# Side-chain replacements in a nanobody modelled against Devosia VapC

A loop tyrosine, set between a glutamate and a proline, marked one edge of the site examined on the ribonuclease VapC from Devosia. Beside it lay a helical surface rich in leucine and alanine, bordered by charged residues. All structures and effects described here were computed, and none was measured.

Target sequence: MIALDTNVLARLLVGDDEKQARAAQHLIAQHDSTDPIFVGREVIIELVWLLTARYEYPVDAVRAALDGLFMSANLAIEDEEMIKAAVYLAERTGADIADAIISAIAAQEGCAKIMTFDKDAAKRISGMELLA

Starting nanobody: QVQLQESGGGLVQPGGSLRLSCAASGFTVSDRSLRWYRQAPGEEREFVAFIHSITSLTNYADSVKGRFTISRDNGKNTLYLQMNSLKPEDTAVYFCVAQENLIGWSWGQGTQVTVSS

Computed backbone of the complex, before any changes:
């Protein structure tokens, strides 16, 4: 079983380098649900940041990109159901998608709270607390 | 299901212009990332232009940058390629491509563009 780096997924989603997008397409197409390619939850968080910060995607575009990954039988995404639930919660609350995933991971580990300097995250995510 | 039909190809002199159209059915053009590819005789298919589904970010092959413009009209459910300053090396069959999912791409049948003096 092989794994993907964030930039491989980004090439397919963004289309800013067509040679690399075609290479990624061919690689992923050689796999199916019996031999899927691993995508770590860290890669999902980095992808969200990359699309938002570098490519300036609106939140709807980021959500659509993640939905496309979740629907792919060629990928085995680490903690996929937890990540899906976090993305859905972010949509309903207006919270940042990456923050919602981070909060879900901390809750999975039994953490009582997450300390942050991000005022908006502390406001929108009940498990996050502002560090003054 | 997904169907793509190109039109607007033809014979044009060097320096001329053409606008290619790709009529889409079975999906909305704003819901898919879309591409133009081309294939000259005896060569492999070559990327020409890209437009992203939601952000409308565009990318072009270096060989056409500044001369070609990809666009879409959501009201007509149609993708366009405006080709200006055409050169003999632009002679090819031009294909409209829709990205249905992460790796599933649907291709039209193509339209011939011939640039000759």
């Amino acid at each position: 079983m092989i794994a993907l780096d964030t930039n491989v997924l980004a090439r397919l989603l963004v289309g800013d380098d067509e040679k690399q997008a075609r290479a990624a397409q061919h690689l992923i197409a050689q796999h199916d649900s019996t031999d899927p390619i691993f995508v770590g939850r860290e890669v999902i968080i980095e992808l969200v940041w990359l699309l938002t910060a570098r490519y300036e995607y609106p939140v709807d575009a980021v959500r659509a990109a993640l939905d496309g990954l979740f629907m792919s039988a060629n990928l085995a995404i680490e903690d996929e159901e937890m990540i899906k639930a976090a993305v859905y919660l972010a949509e309903r609350t207006g919270a940042d998608i990456a923050d919602a995933i981070i909060s879900a991971i901390a809750a999975q580990e039994g953490c009582a709270k997450i300390m942050t300097f991000d005022k908006d995250a502390a406001k929108r995510i009940s498990g996050m607390e502002l560090l003054a | 299901q997904v169907q793509l039909q190109e039109s607007g190809g033809g014979l044009v002199q060097p320096g001329g212009s053409l606008r290619l159209s790709c009529a889409a059915s079975g999906f909305t053009v704003s819901d898919r990332s879309l591409r133009w590819y081309r294939q000259a005789p005896g060569e492999e298919r070559e990327f020409v232009a890209f437009i992203h589904s939601i952000t409308s970010l565009t990318n072009y092959a270096d060989s056409v940058k500044g001369r070609f413009t990809i666009s879409r009209d959501n009201g007509k459910n149609t993708l366009y390629l405006q080709m200006n300053s055409l050169k003999p090396e632009d002679t090819a069959v031009y294909f409209c491509v829709a990205q249905e999912n992460l790796i599933g791409w649907s291709w039209g049948q193509g339209t011939q563009v011939t640039v000759s003096s």

Residues were numbered sequentially along each chain, without an antibody scheme, and belong to the nanobody unless assigned to the target. In the starting model, His52 of CDR2 hydrogen-bonded to target Tyr57 and the backbone of target Leu13. Arg35 of CDR1 formed a salt bridge with target Glu18, while Leu102, Ile103 and Trp105 of CDR3 lay against the helices. Each mutant was made from, and compared with, the best design so far, termed the template.

## Leu57→Val, Leu102→Phe and Ile103→Val

Relative to the template, this mutant was judged likely to be detrimental to binding. Leu57 had lacked a stable contact, but Leu102 had rested on target Leu12, Leu13 and Leu69, and Ile103 on target Gln25, Ile28 and Ala29. Reshaping both CDR3 side chains may have spoiled that fit, although no reliable pose emerged to show it.

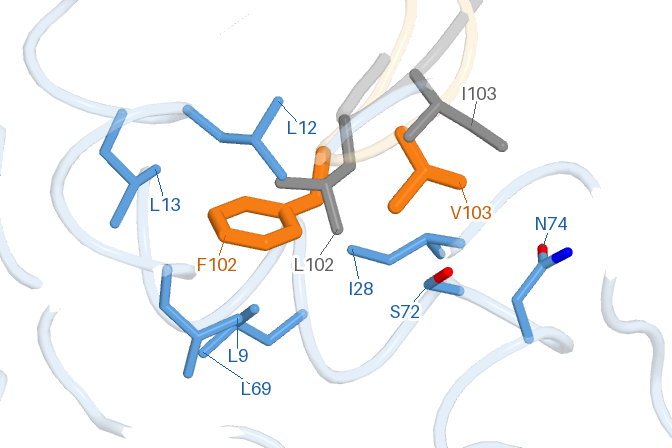
Leu102→Phe and Ile103→Val near target Leu12, Leu13, Ile28 and Leu69, with old side chains gray, new ones orange and target residues blue. Only one of the repeated predictions is pictured each time, with dashes for its possible hydrogen bonds; the discussion ignores those that don't recur across predictions.

## Ser56→Asp, Leu57→Phe and Trp105→Tyr

The prediction for these replacements was enhanced binding, and the mutant became the template. Phe57 lay across target Glu56, Tyr57 and Pro58, a plausible source of the gain because aromatic rings pack well against tyrosine and proline. Position 56 still made no stable contact, and Tyr105 kept target Gln25 but lost Arg22.

The pose also shifted. Arg35 and Phe47 left target Glu18, Arg35 hydrogen-bonded to the backbone of target Leu13 and Val14, and Tyr37 to that of target Gly15. No single replacement could be credited.

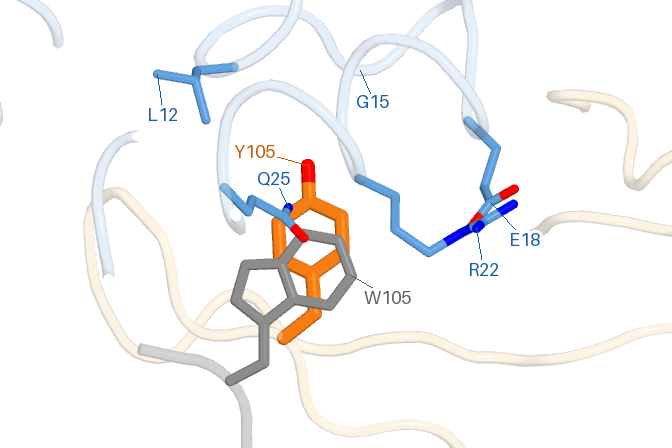
Trp105→Tyr with target Arg22 and Gln25.

## Phe50→Trp, Thr55→Phe and Ile103→Thr

Binding was modelled for this combination, which hurt it severely and left no dependable pose. Phe50 had grazed target Val14 and Tyr57, Thr55 had rested on target Asp60, and Ile103 on target Gln25, Ile28 and Ala29. The larger CDR2 rings may have crowded the interface.

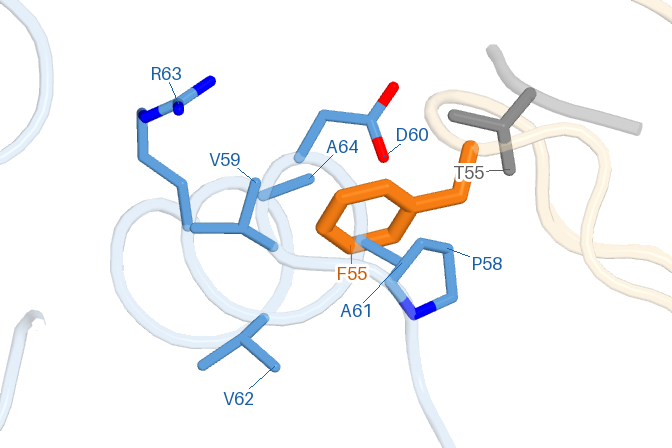
Thr55→Phe laid onto the template's pose, near target Asp60 and Ala61.

## His52→Asp

This replacement was expected to benefit binding and was carried forward. His52 had by then come to lie on target Ala61, whereas Asp52 only brushed target Ala64. Phe57 gained the contact with Ala61, and Tyr105 loosened from target Gln25. The shorter side chain may have made room for the phenyl ring to settle.

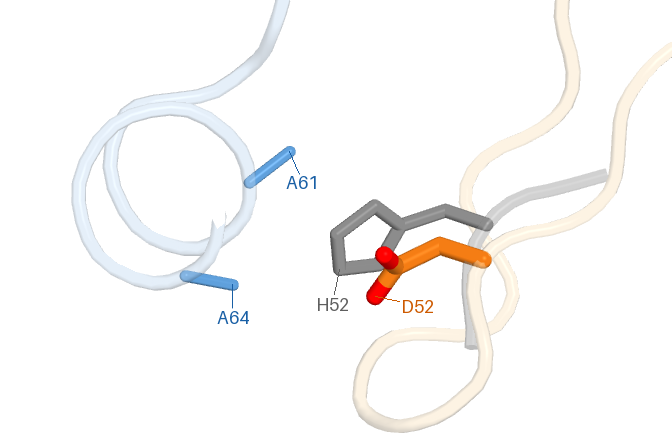
His52→Asp with target Ala61 and Ala64.

## Asp52→Thr, Thr55→Ser and Tyr105→Phe

The computed verdict was sharply reduced binding, with no trustworthy pose. Ser55 lacked the methyl group of the threonine that had rested on target Asp60. Asp52 and Tyr105 had only skimmed the target, so the contacts did little to explain so large a loss.

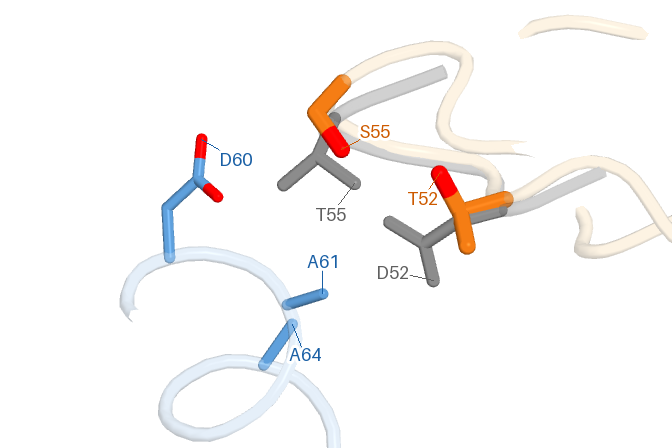
Thr55→Ser and Asp52→Thr laid onto the template's pose, near target Asp60, Ala61 and Ala64.

## Ile54→Ser

In the model, this replacement helped binding, and it entered the template. Both side chains made only glancing contact with target Ala64, which left the gain unexplained. A polar residue may simply have suited this lightly engaged CDR2 position better than a hydrophobic one.

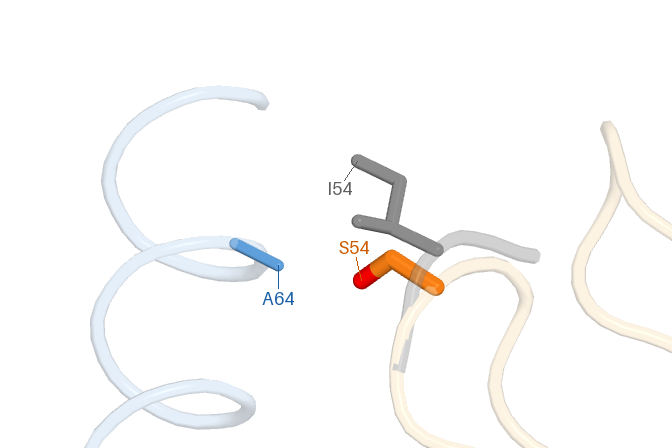
Ile54→Ser beside target Ala64.

## Arg35→Met, Phe57→Trp and Asn59→Phe

These replacements were predicted to be highly detrimental to binding, and the complex could not be placed reliably. Methionine could not reproduce the hydrogen bonds from Arg35 to the backbone of target Leu13 and Val14. Trp57 enlarged a ring already well seated, and Phe59 added bulk where asparagine had grazed target Val14 and Tyr55. Any of these could have been responsible.

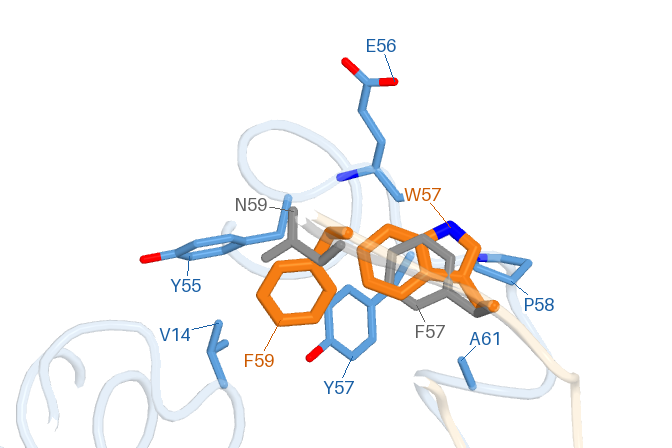
Phe57→Trp and Asn59→Phe laid onto the template's pose, near target Val14, Tyr55, Tyr57 and Pro58.

## Phe57→Leu

The prediction for this reversion was a steep fall in binding, with no credible pose. Phe57 had covered target Glu56, Tyr57, Pro58 and Ala61, and leucine preserved its hydrophobicity without its flat face. Since the starting design had accommodated Leu57, the shifted pose had apparently come to depend on the ring.

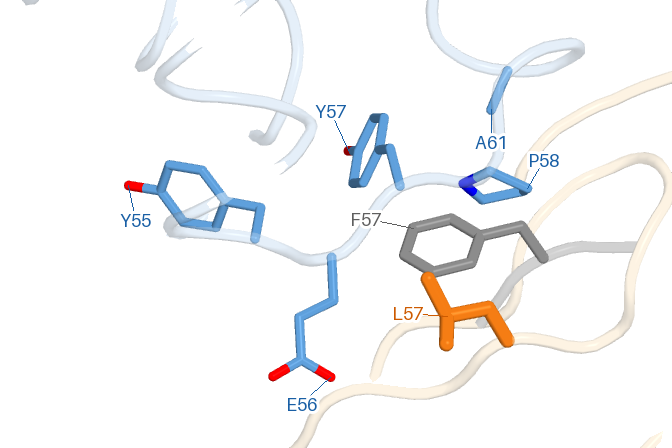
Phe57→Leu with target Glu56, Tyr57, Pro58 and Ala61.

## Arg32→Leu, Asn101→Asp and Ile103→Thr

Modelling indicated that this set helped binding, and the mutant became the template. Positions 32 and 101 made no stable contact before or after. Thr103 kept target Ile28 and Ala29 but released Gln25, while Leu102 moved off target Leu12 and onto Ile28 and Ser72.

A smaller neighbour may have let the leucine reseat, although the lower net charge could also have mattered. Thr103 had appeared earlier with Trp50 and Phe55, and this result cast suspicion for that loss on the rings.

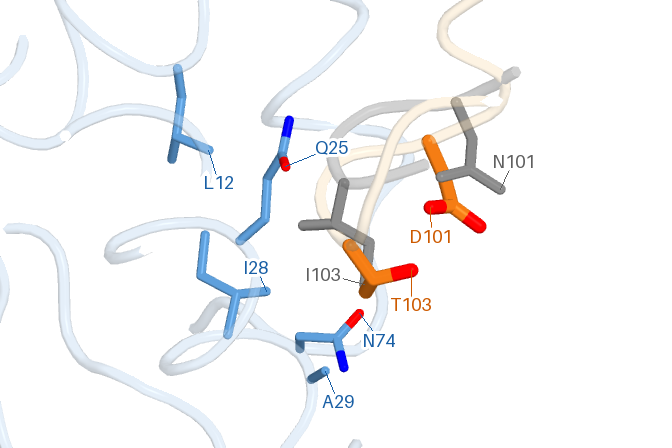
Ile103→Thr and Asn101→Asp with target Gln25, Ile28 and Ala29.

## Thr103→Gln

Glutamine was expected to be very detrimental to binding and was not kept. It retained target Ala29 and formed a hydrogen bond to target Asn74, but left target Ile28. Leu102 also lost its hold on target Ile28, Ser72 and Leu75. The new polar contact seemed a poor exchange for that packing.

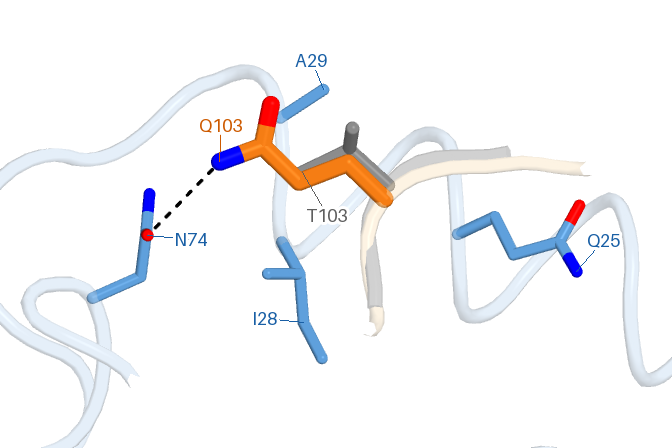
Thr103→Gln with target Ile28, Ala29 and Asn74.

## Leu102→Tyr

The computed outcome was reduced binding, so leucine stayed. Tyr102 kept target Leu69 and Ser72 and reached target Leu12, Leu13 and Gly68, but gave up target Ile28 and Leu75. The ring touched a broader surface, yet probably fitted this aliphatic patch less closely.

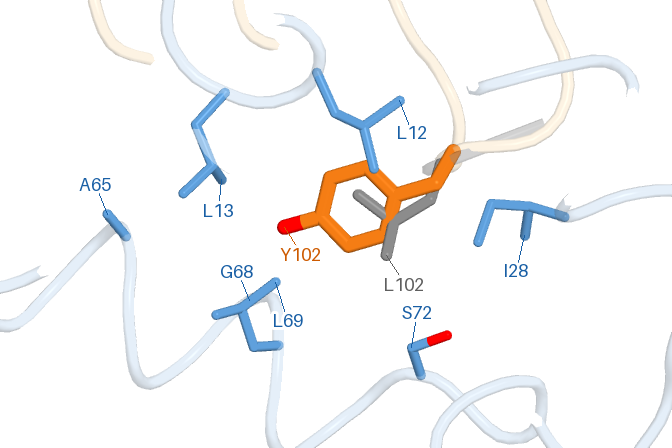
Leu102→Tyr among target Leu12, Leu13, Ile28, Leu69 and Ser72.

## Ser54→Gln

When modelled, this replacement neither helped nor hurt binding appreciably, and serine was retained. Gln54 hydrogen-bonded to target Arg63 and rested on target Ala64, both of which serine had merely brushed. The cost of desolvating and ordering a flexible side chain may have offset these contacts.

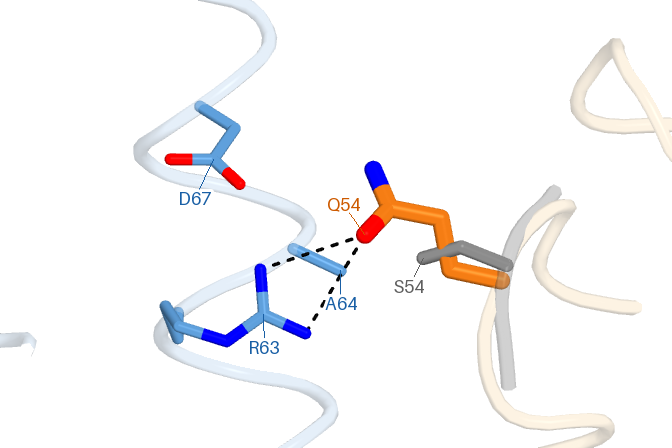
Ser54→Gln with target Arg63 and Ala64.

## Phe57→Gln

This replacement was judged likely to be severely detrimental to binding, and no reliable pose was found. A flexible amide presumably could not match the packing of the ring on target Glu56, Tyr57, Pro58 and Ala61. Together with the leucine mutant, it suggested that shape mattered here, beyond polarity.

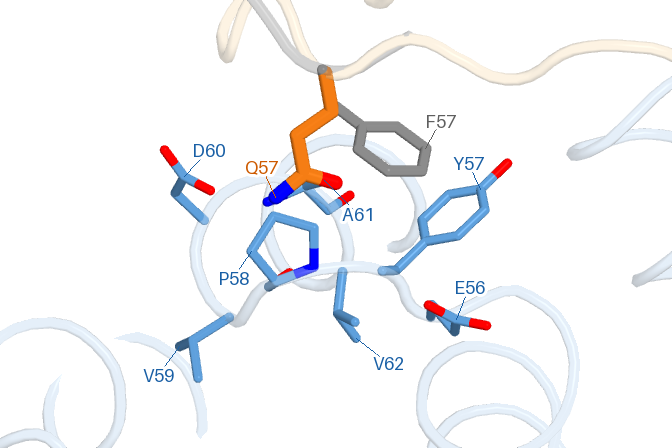
Phe57→Gln laid onto the template's pose, near target Glu56, Tyr57, Pro58 and Ala61.

## Thr103→Tyr

The prediction was weaker binding, and the template stood. Tyr103 kept target Ile28 and Ala29, lay against target Asn74, and hydrogen-bonded to target Ser72 and Asn74. Leu102, however, slipped from target Ile28 and Leu75 back towards Leu12. As with glutamine, a longer side chain appeared to gain hydrogen bonding at its neighbour's expense.

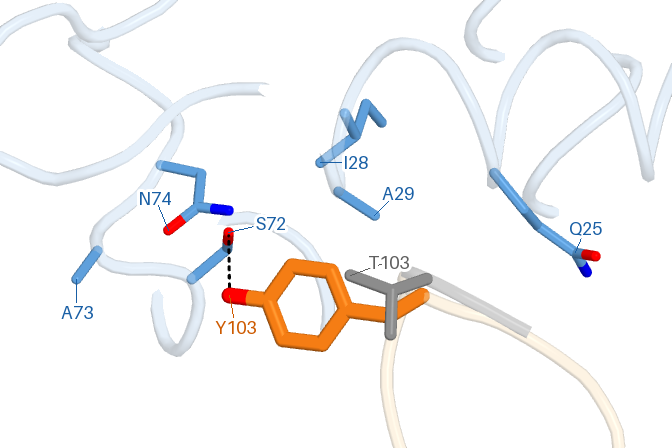
Thr103→Tyr with target Ile28, Ala29, Ser72 and Asn74.

## Phe57→Arg, Leu102→Ile and Gly104→Leu

In the model, this combination hurt binding badly and gave no dependable pose. Removing the Phe57 ring might alone have sufficed, given the single mutants. Ile102 also changed the branching of the side chain on target Ile28 and Leu69, and Leu104 added bulk where glycine had skimmed target Gln25.

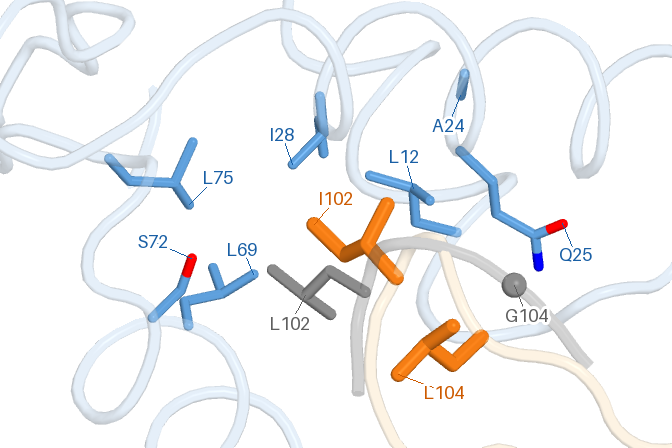
Leu102→Ile and Gly104→Leu laid onto the template's pose, near target Gln25, Ile28, Leu69 and Leu75.

## Arg35→Tyr, Asn59→Val and Leu102→Tyr

These replacements were expected to be strongly detrimental to binding, and the pose was left uncertain. Tyr102 alone had cost less, which pointed to an added penalty from position 35 or 59. Loss of the Arg35 hydrogen bonds to the target backbone was the likelier cause, since Asn59 had touched only lightly, but the two were never separated.

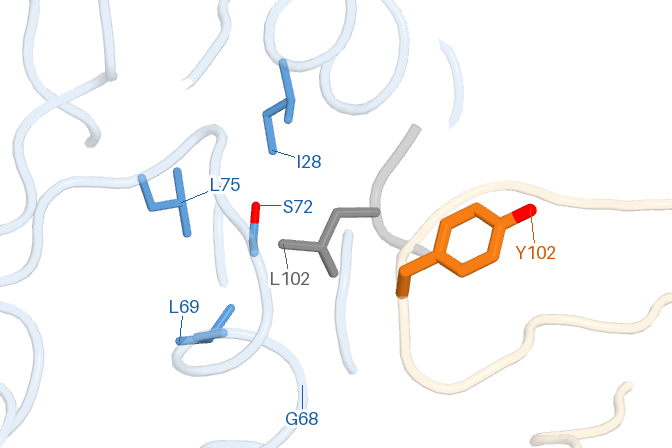
Leu102→Tyr laid onto the template's pose, near target Ile28, Leu69, Ser72 and Leu75.

## The resulting design

The best design overall was the template formed by Arg32→Leu, Asn101→Asp and Ile103→Thr. It also carried His52→Asp, Ile54→Ser, Ser56→Asp, Leu57→Phe and Trp105→Tyr. Its interface was modelled with confidence, and its predicted binding was far better than that of the starting nanobody.

Final nanobody: QVQLQESGGGLVQPGGSLRLSCAASGFTVSDLSLRWYRQAPGEEREFVAFIDSSTDFTNYADSVKGRFTISRDNGKNTLYLQMNSLKPEDTAVYFCVAQEDLTGYSWGQGTQVTVSS

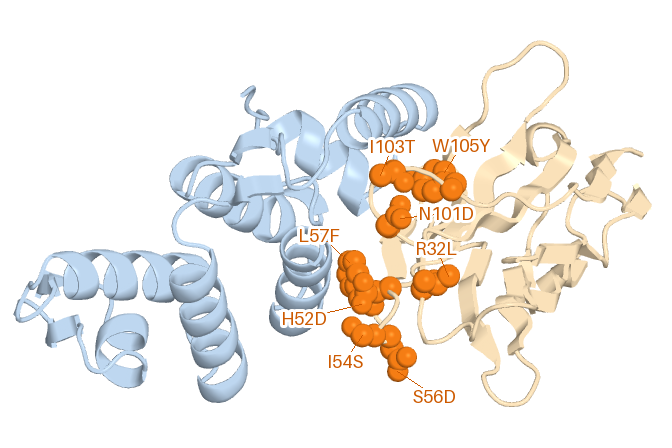
The whole final complex, with the target pale blue, the nanobody pale orange and side chains that differ from the start shown as orange spheres.

## What the predictions favored on this target

The predictions favored phenylalanine at position 57, spread over target Glu56, Tyr57, Pro58 and Ala61. In CDR3 they favored leucine at 102, against target Ile28, Leu69, Ser72 and Leu75, with a compact threonine at 103 on target Ile28 and Ala29. Aspartate was preferred to histidine at 52, and either serine or glutamine served at 54.

Arg35, bonded to the backbone of target Leu13 and Val14, and Thr55, on target Asp60, also appeared worth keeping, though neither was replaced alone. The framework completed the interface without being varied. Tyr37 bonded to the backbone of target Gly15, and Phe47 rested on target Asp16. Tyr37, Arg45 and Trp107 gathered around target Glu18, with Arg45 forming a salt bridge despite the nearby like charge of target Arg22.

The predictions disfavored non-aromatic residues at 57, tyrosine at 102, and long side chains at 103 that displaced Leu102. Extra bulk in CDR2 was suspect, though larger rings were tried on the template only in combinations. No single replacement that added side-chain hydrogen bonds improved predicted binding, and those that disturbed the hydrophobic packing to do so made it worse.